# Redesigning an antibody Fv against an EF-hand protein

The target is an EF-hand domain-containing protein from Chromadorea, possibly just one domain of it.

Target sequence: MSHFTEADLKKIYDANDVDGNGLFDLAETKKAYAQLGAHAKHIDNFEAEFNKRAKDGHISFDDFKHFAVLQ

Starting heavy (HC) and light (LC) chains, each numbered sequentially: VH: QVQLQQSGAELAKPGASVNLSCKASGYTFTAWAMHWVKQRPGQGLEWIGYILPKDGKASYNQQFKDKATLTADKSSSTAYMQLSRLTYEDSSVYYCARRFYDRDIKAKTFDVWGTGTTVTVSS VL: DVLMTQIPLSLPVSLGDQASISCRSSQNLVDLDGKILLEWYLQKPGQSPKLLIYKASNRFSGVPDRFSGSGSGTDFTLKISRVEAEDLGVYYCFQDVEDPRTFGSGTKLEIK

The predicted pose of the binder on its target:
Amino acid sequence: MSHFTEADLKKIYDANDVDGNGLFDLAETKKAYAQLGAHAKHIDNFEAEFNKRAKDGHISFDDFKHFAVLQ
Amino acid sequence: QVQLQQSGAELAKPGASVNLSCKASGYTFTAWAMHWVKQRPGQGLEWIGYILPKDGKASYNQQFKDKATLTADKSSSTAYMQLSRLTYEDSSVYYCARRFYDRDIKAKTFDVWGTGTTVTVSS
Amino acid sequence: DVLMTQIPLSLPVSLGDQASISCRSSQNLVDLDGKILLEWYLQKPGQSPKLLIYKASNRFSGVPDRFSGSGSGTDFTLKISRVEAEDLGVYYCFQDVEDPRTFGSGTKLEIK
């Protein structure tokens, strides 16, 4: 299995950025998180983790890094 | 060219309500939050809250929660703020401002502001 | 709530002077990733506010290099190396770390 890098994560992020604004709402975050497979961090309360980082109901790519295990 | 055009001046009596509009052009209206800011005559800026045009979800400064109601109409690219139960303290200029996220600089900013709407509450 | 205190409230200058405006926050303005969420805006007479500085020290596109922002923690400064007539107006700092978002009280830059 190849290493999962920040560039790999960015591809998933960009593919799920429907509006092209670089920001994810909760639903977009859940959808992208589900696509991480084995690279997803275990998160006990997904909405709480999202809300901890969100501004104006949205997170950025730098925030989304905290939802994945990177090499 | 990104622009936020606000509705014209409002003259209202105490106890009335007014609706202020902020029409966006030159960008995808649903892509970013729209914020509202109050400025009393000769005074500074107070943050009211924001609306997310994509789903209509709004969030408020607690001081304005019973005063302001934020809505958005995606079909006309227009954000609205209703001010209710007007008092003399509501006499102000009200601005809308786009909260833009620039991925290259990794920063959110109020990069575009509306023209402002003056509300005057007078008996 | 994060209190944003600006000093001075009024700053009379002659054209060509250096100007320095202070903004102090009641708490640290750093987010979870270490970014400083402090912005500076200028409102010229009769106009809407306009962005000058983001993340405490970065000039927004088109802002002259005579403007510089600095500071960390709770103490921030905006400097104008040589004041021009177009710089006159009211300067506001703004924090984006916590709701309610808050602006400083404003500093009016005006001619002596």

Every structure here is a prediction, and every binding outcome is inferred from those structures, with nothing measured.

## LC Leu32 to Ile

LC Leu32 to Ile: keep or toss? Toss, as predicted binding worsens.

From CDR-L1, the leucine rests against the target's helical Lys52 and Arg53, whose long side chains offer hydrocarbon surface beneath their charged tips. Isoleucine holds neither steadily, and HC Arg103 also loses its packing against target Gly22. The two isomers are similarly hydrophobic, so fit is the likelier problem.

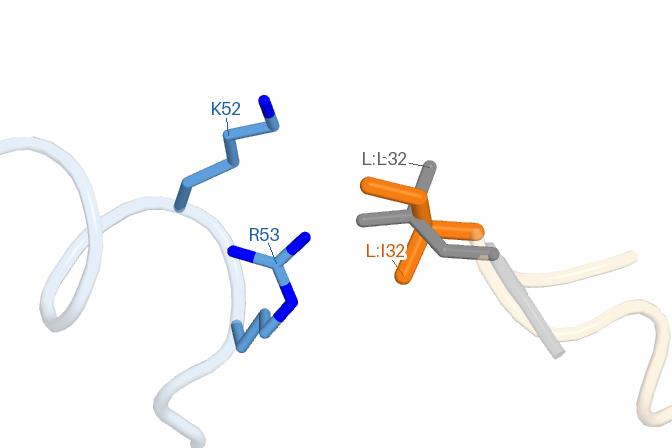
LC Leu32 to Ile beside target Lys52 and Arg53, with the old side chain gray, the new one orange and target residues blue. Here and below, any dashes link polar atoms that lie close in one sampled model; some don't hold up in repeat predictions, and the text doesn't count them.

## HC Tyr50 to His and HC Tyr101 to Phe

Suppose HC Tyr50 becomes His and HC Tyr101 becomes Phe. What happens to binding? It is predicted to weaken greatly, so the starting design stays.

Tyr50, in CDR-H2, lies against the target's Asp56, while Tyr101, in CDR-H3, covers its Gly22, Leu23 and Ser60. Histidine is a smaller, more polar ring, and phenylalanine lacks the hydroxyl. The mutant cannot be placed reliably on the target, so there are no new contacts to read, and this pair alone cannot tell us which replacement matters.

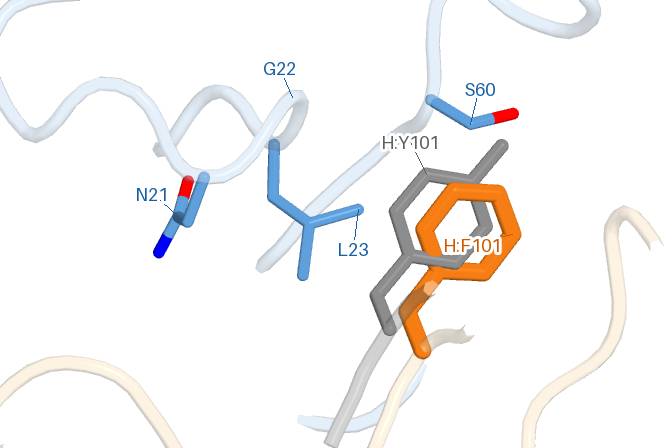
HC Tyr101 to Phe, with target Asn21, Gly22, Leu23 and Ser60.

## HC Ala31 to Ser and HC Arg103 to Met

Do HC Ala31 to Ser and HC Arg103 to Met improve on the starting affinity? Yes, predicted affinity is better, and both carry forward.

In CDR-H1, serine preserves alanine's backbone hydrogen bond to target Asn21. In CDR-H3, arginine forms a salt bridge with target Asp17, hydrogen-bonds to the Gly20 backbone and touches Gly22. Methionine gives up both polar links and lies along Asn21 and Gly22. Exposed salt bridges often earn little because water competes for the charges, so a flexible, neutral side chain may suit this loop. The credit, however, belongs to the pair.

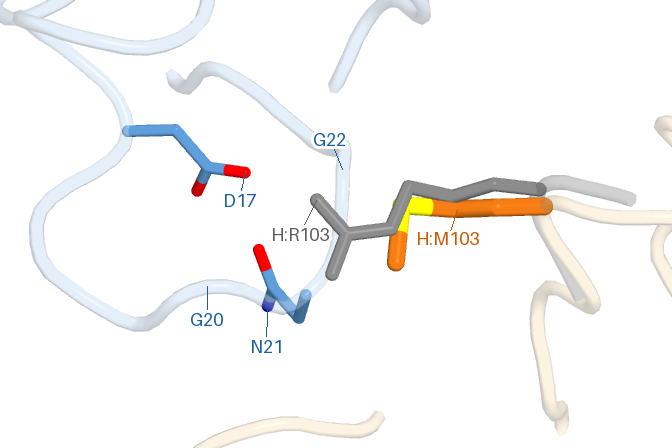
HC Arg103 to Met, with target Asp17, Gly20, Asn21 and Gly22.

## HC Lys108 to Ser

Does HC Lys108 to Ser increase binding, decrease it or leave it unchanged? Predicted binding increases, making this the best design so far.

The CDR-H3 lysine presses against the target's Leu23 and Lys55 and hydrogen-bonds to the Lys55 backbone. Serine makes no lasting contact, so lost contacts accompany a gain. Perhaps holding a positive charge beside another lysine, partly shielded from water, costs more than those contacts repay.

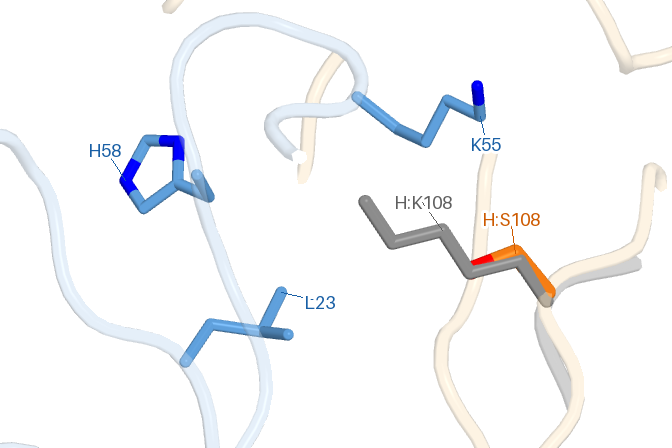
HC Lys108 to Ser, with target Leu23, Lys55 and His58.

## HC Ser31 to Gly and LC Leu32 to Arg

Would we regret ordering HC Ser31 to Gly with LC Leu32 to Arg? Probably, since predicted binding is far worse. Neither is kept.

Glycine retains the backbone hydrogen bond to target Asn21 but loses serine's packing there. Arginine trades leucine's fit against target Lys52 and Arg53 for a hydrogen bond to the Lys52 backbone. HC Tyr101 gains contact with target Gly22, while LC Val97 loses its bond to Lys55. A positive charge facing two others could hurt, as could a looser CDR-H1.

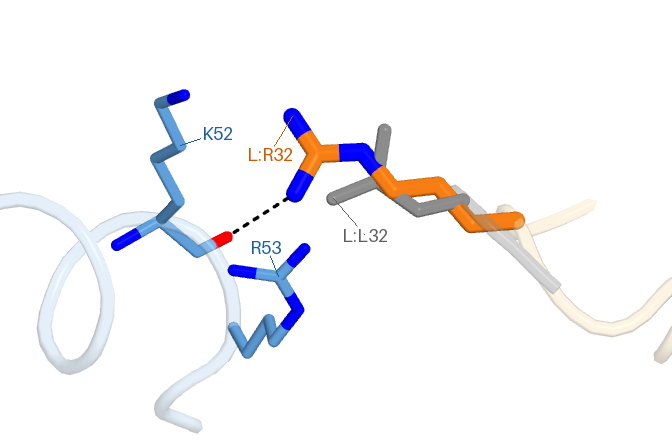
LC Leu32 to Arg, with target Lys52 and Arg53.

## LC Val97 to Leu

LC Val97 to Leu: worth keeping or not? Predicted binding is unaffected, so valine stays.

Both residues make a backbone hydrogen bond from CDR-L3 to the target's Lys55. A main-chain interaction can survive a change of side chain, and leucine's extra carbon finds no new partner.

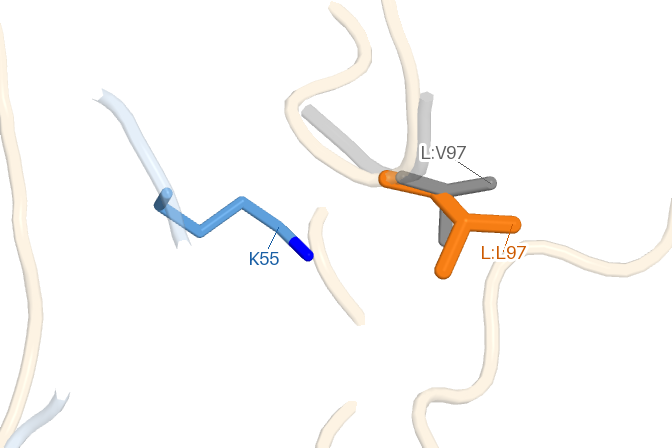
LC Val97 to Leu beside target Lys55.

## HC Ile105 to Val

What if HC Ile105 is shortened to Val? We expect little change in binding, and isoleucine remains.

Although this position is in CDR-H3, neither residue engages the target consistently. Belonging to a binding loop does not make a side chain part of the interface.

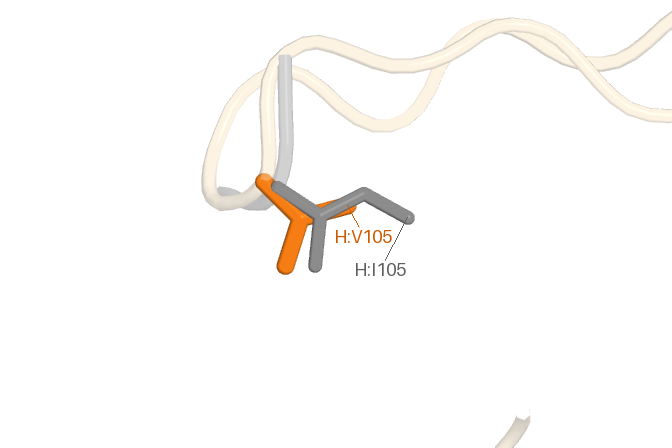
HC Ile105 to Val, with no target residue near enough to draw.

## HC Leu52 to Tyr and LC Val97 to Thr

Do HC Leu52 to Tyr and LC Val97 to Thr give better affinity than the best design so far? No, predicted affinity is much poorer, and both are dropped.

The CDR-H2 leucine fits against target Asp56 and His58, whereas tyrosine keeps only His58. Threonine merely grazes target Lys55, without valine's backbone bond. Elsewhere, HC Trp32 loses target Leu23 and HC Lys54 loses its salt bridge to Asp25. Such scattered losses suggest that the bulky ring shifts the fit, though threonine may contribute.

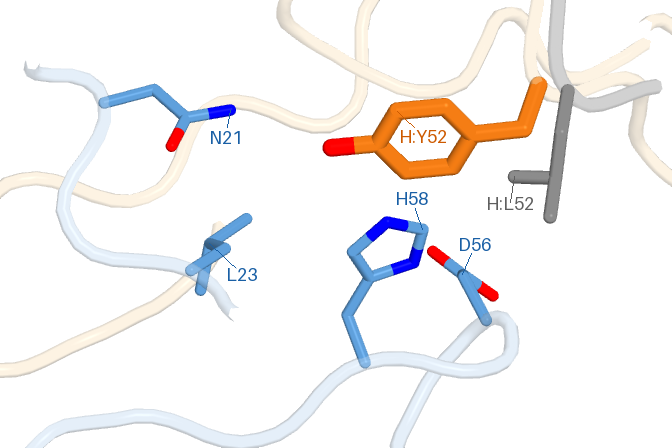
HC Leu52 to Tyr, with target Asn21, Leu23, Asp56 and His58.

## HC Tyr101 to Phe and LC Leu37 to Thr

With HC Tyr101 to Phe and LC Leu37 to Thr, does binding rise, fall or hold? It holds in the prediction, and neither is adopted.

Phenylalanine covers target Leu23 and Ser60 as tyrosine does, and CDR-L1 position 37 only brushes Lys55 either way. LC Asp31 gains a salt bridge to target Lys55 and LC Asp33 touches Asp62, while the links from HC Lys54 to Asp25 and LC Val97 to Lys55 disappear. The tyrosine hydroxyl looks dispensable. That casts suspicion on HC Tyr50 to His in the earlier pair, although the background differs.

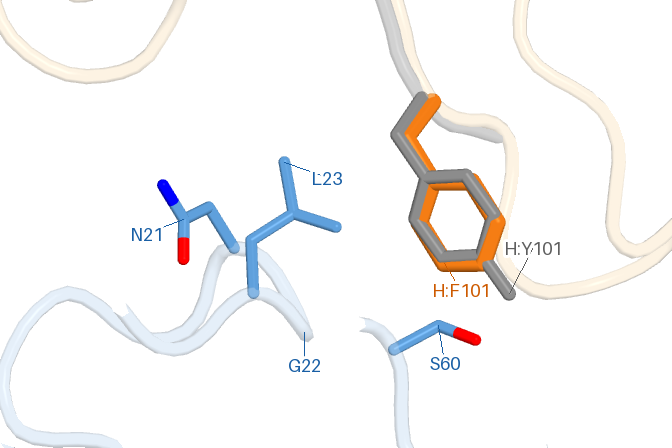
HC Tyr101 to Phe, with target Asn21, Gly22, Leu23 and Ser60.

## HC Tyr101 to Glu

Is HC Tyr101 to Glu an order we would regret? Very likely, because predicted binding falls sharply. Tyrosine stays.

The ring's packing on target Leu23 and Ser60 gives way to a complex with no dependable arrangement. Glutamate removes a broad nonpolar face and brings a negative charge toward a leucine on an aspartate-rich surface. Since phenylalanine is tolerated, the ring is probably what this patch needs.

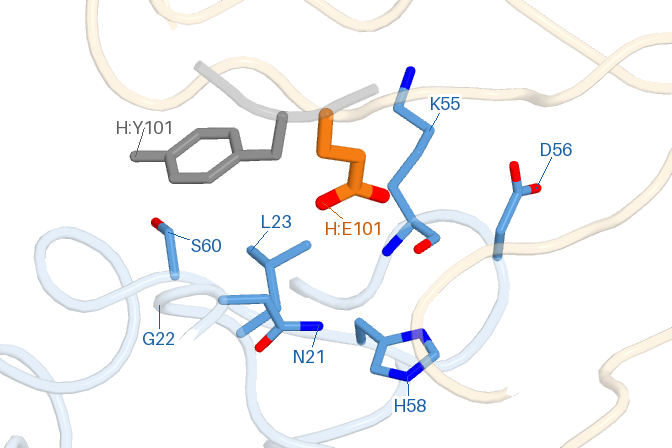
HC Tyr101 to Glu, with target Asn21, Gly22, Leu23, Lys55, Asp56, His58 and Ser60.

## HC Ser31 to Asp and LC Leu37 to Ile

HC Ser31 to Asp with LC Leu37 to Ile: keep or toss? Toss, for computed binding worsens.

Aspartate preserves serine's backbone bond and packing with target Asn21 but sits close to the like charge of Asp19. Isoleucine loses leucine's faint touch on target Lys55. Repulsion is the more plausible cause, though the two replacements are not separated.

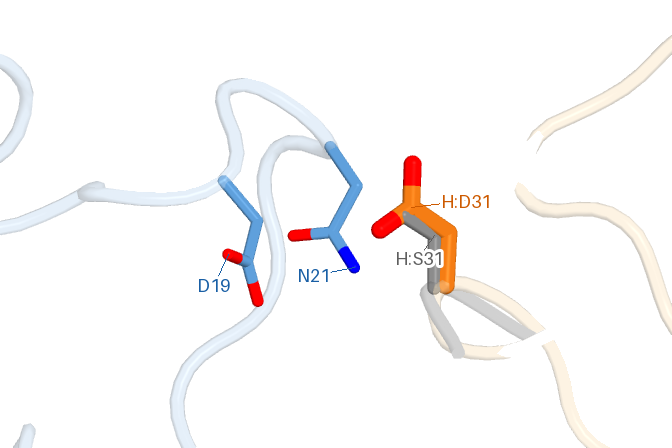
HC Ser31 to Asp, with target Asp19 and Asn21.

## HC Ser31 to Asn and HC Tyr50 to Asp

Suppose we introduce HC Ser31 to Asn and HC Tyr50 to Asp. How does binding respond? It is predicted to weaken drastically, and both are discarded.

Serine contacts target Asn21 and tyrosine contacts Asp56, but the mutant yields no trustworthy complex to compare. Aspartate at 50 would put one carboxylate near another in place of a ring. Both mutants lacking Tyr50 fare this way, which implicates that position, although each carries a second replacement.

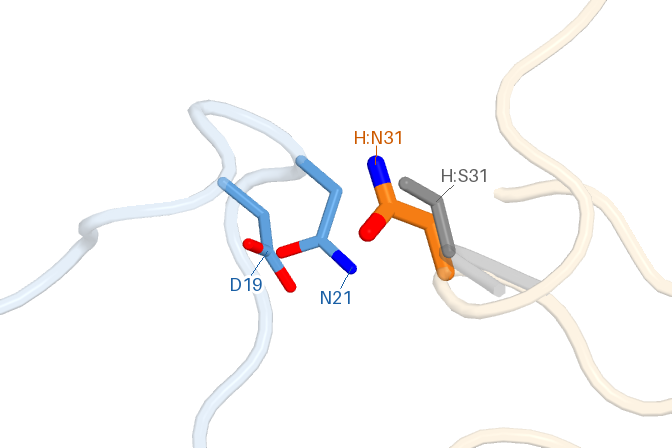
HC Ser31 to Asn laid onto the earlier design's pose, with target Asp19 and Asn21.

## HC Trp32 to Phe and HC Ser108 to Leu

Do HC Trp32 to Phe and HC Ser108 to Leu raise affinity? Yes, by prediction, and this mutant becomes the best design so far.

In CDR-H1, the smaller phenylalanine ring keeps tryptophan's contacts with target Asn21 and Leu23. Leucine reaches target Lys55, which serine does not, and HC Tyr101 regains Gly22. Leucine may restore useful packing without the original lysine's charge, but the ring replacement could equally contribute.

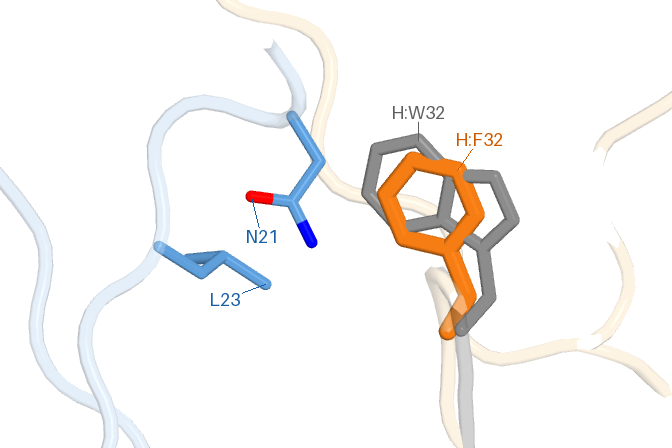
HC Trp32 to Phe, with target Asn21 and Leu23.

## HC Lys54 to Ser

How would you classify binding after HC Lys54 to Ser: increased, decreased or unchanged? Essentially unchanged in the model, so lysine is retained.

The CDR-H2 lysine forms salt bridges with the target's Asp25 and Glu28, and serine offers nothing in their place. These bridges apparently add little, perhaps because pairing the charges only just repays the cost of taking them from water.

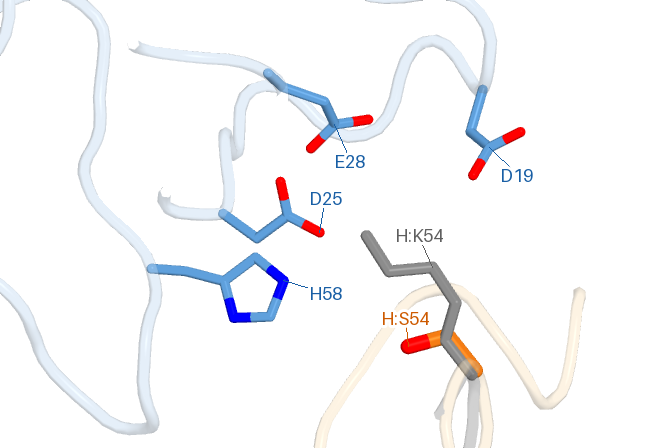
HC Lys54 to Ser, with target Asp19, Asp25, Glu28 and His58.

## LC Phe60 to Ala and LC Val97 to Leu

Would ordering LC Phe60 to Ala with LC Val97 to Leu be cause for regret? Not really, as predicted binding is about the same. Neither carries forward.

Position 60, in CDR-L2, has no stable target contact with either side chain. Leucine at 97 again preserves the backbone bond to target Lys55, so the interface has little to notice.

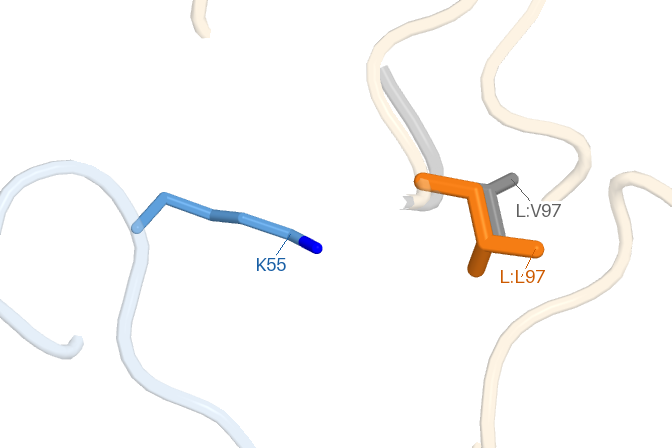
LC Val97 to Leu beside target Lys55.

## LC Leu32 to Thr

LC Leu32 to Thr: should it stay or go? Either would do, since modelled binding is unaffected, and leucine stays.

Threonine lets go of target Arg53 but still packs against Lys52. Isoleucine and arginine, tried on earlier designs, both lose that packing, so Lys52 may be the contact that counts. Threonine branches near the backbone just as isoleucine does, so branching alone cannot explain the difference.

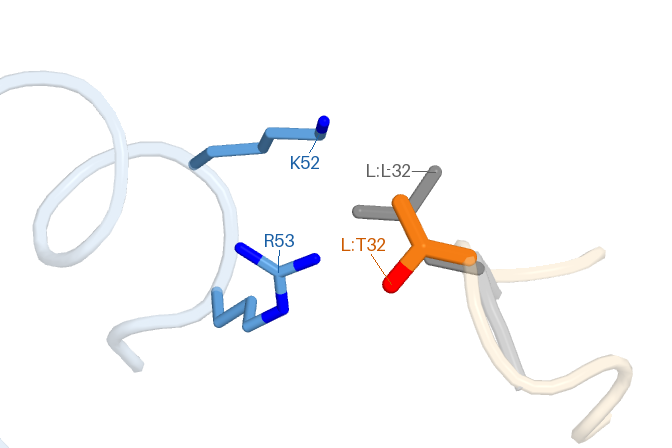
LC Leu32 to Thr, with target Lys52 and Arg53.

## HC Lys106 to Pro and LC Asp96 to Glu

What happens if HC Lys106 becomes Pro and LC Asp96 becomes Glu? Probably little, according to the prediction, and neither is taken up.

Proline in CDR-H3 gives up a salt bridge to target Asp62 and hardly reaches it. Glutamate in CDR-L3 keeps aspartate's backbone bond to target Lys55 and adds packing there, but approaches the like charge of Asp56. HC Met103 loses target Asn21, and LC Val97 loses its bond to Lys55. These changes may cancel, or each may be small.

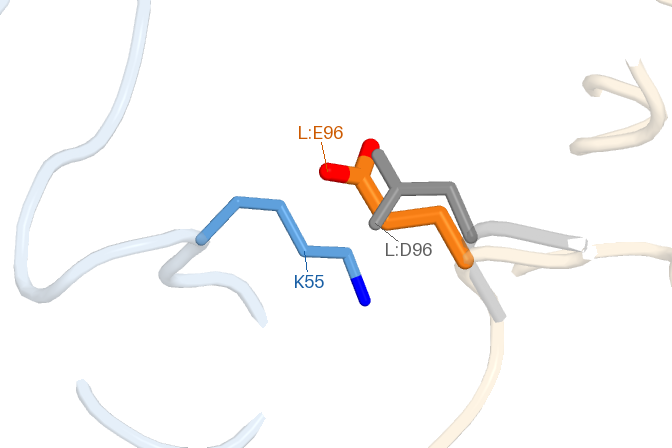
LC Asp96 to Glu beside target Lys55.

## The resulting design

The best design overall carries HC Ala31 to Ser, Trp32 to Phe, Arg103 to Met and Lys108 to Leu, with the LC unchanged. It is predicted to bind far better than the starting design, through a confidently modelled interface.

Its sequence: VH: QVQLQQSGAELAKPGASVNLSCKASGYTFTSFAMHWVKQRPGQGLEWIGYILPKDGKASYNQQFKDKATLTADKSSSTAYMQLSRLTYEDSSVYYCARRFYDMDIKALTFDVWGTGTTVTVSS VL: DVLMTQIPLSLPVSLGDQASISCRSSQNLVDLDGKILLEWYLQKPGQSPKLLIYKASNRFSGVPDRFSGSGSGTDFTLKISRVEAEDLGVYYCFQDVEDPRTFGSGTKLEIK

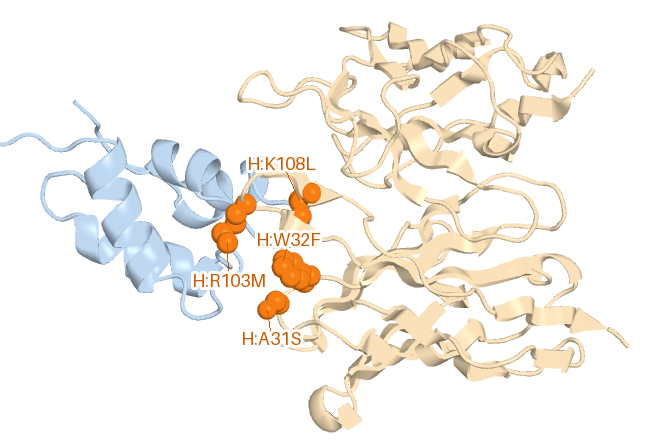
The final complex, with the target pale blue, the binder pale orange and side chains that differ from the start as orange spheres.

## What this target wants from a binder

The predictions favor uncharged packing on the target's loop at Asn21, Gly22 and Leu23. That means an aromatic ring at HC 101, with the best design adding Phe at HC 32, Met at HC 103 and a small, neutral Ser at HC 31.

Around target Asp56 and His58, they favor retaining HC Tyr50 and Leu52, though that evidence comes from paired replacements. HC Ala33 packs on Asp56, HC His35 hydrogen-bonds to it and LC Arg101 forms a salt bridge with it, all untested. Beside target Lys55, a neutral residue suits HC 108, while LC 96 and 97 supply backbone hydrogen bonds. LC 32 appears to need a side chain that packs on target Lys52, as Leu and Thr do.

The models argue against Glu at HC 101, Lys at HC 108 and Ile at LC 32, and less directly against Asp at HC 31 or 50, His at HC 50, Tyr at HC 52 and Arg at LC 32. Salt bridges from HC 54, 103 and 106 look expendable, so close packing without like-charge neighbors is the better predicted bet.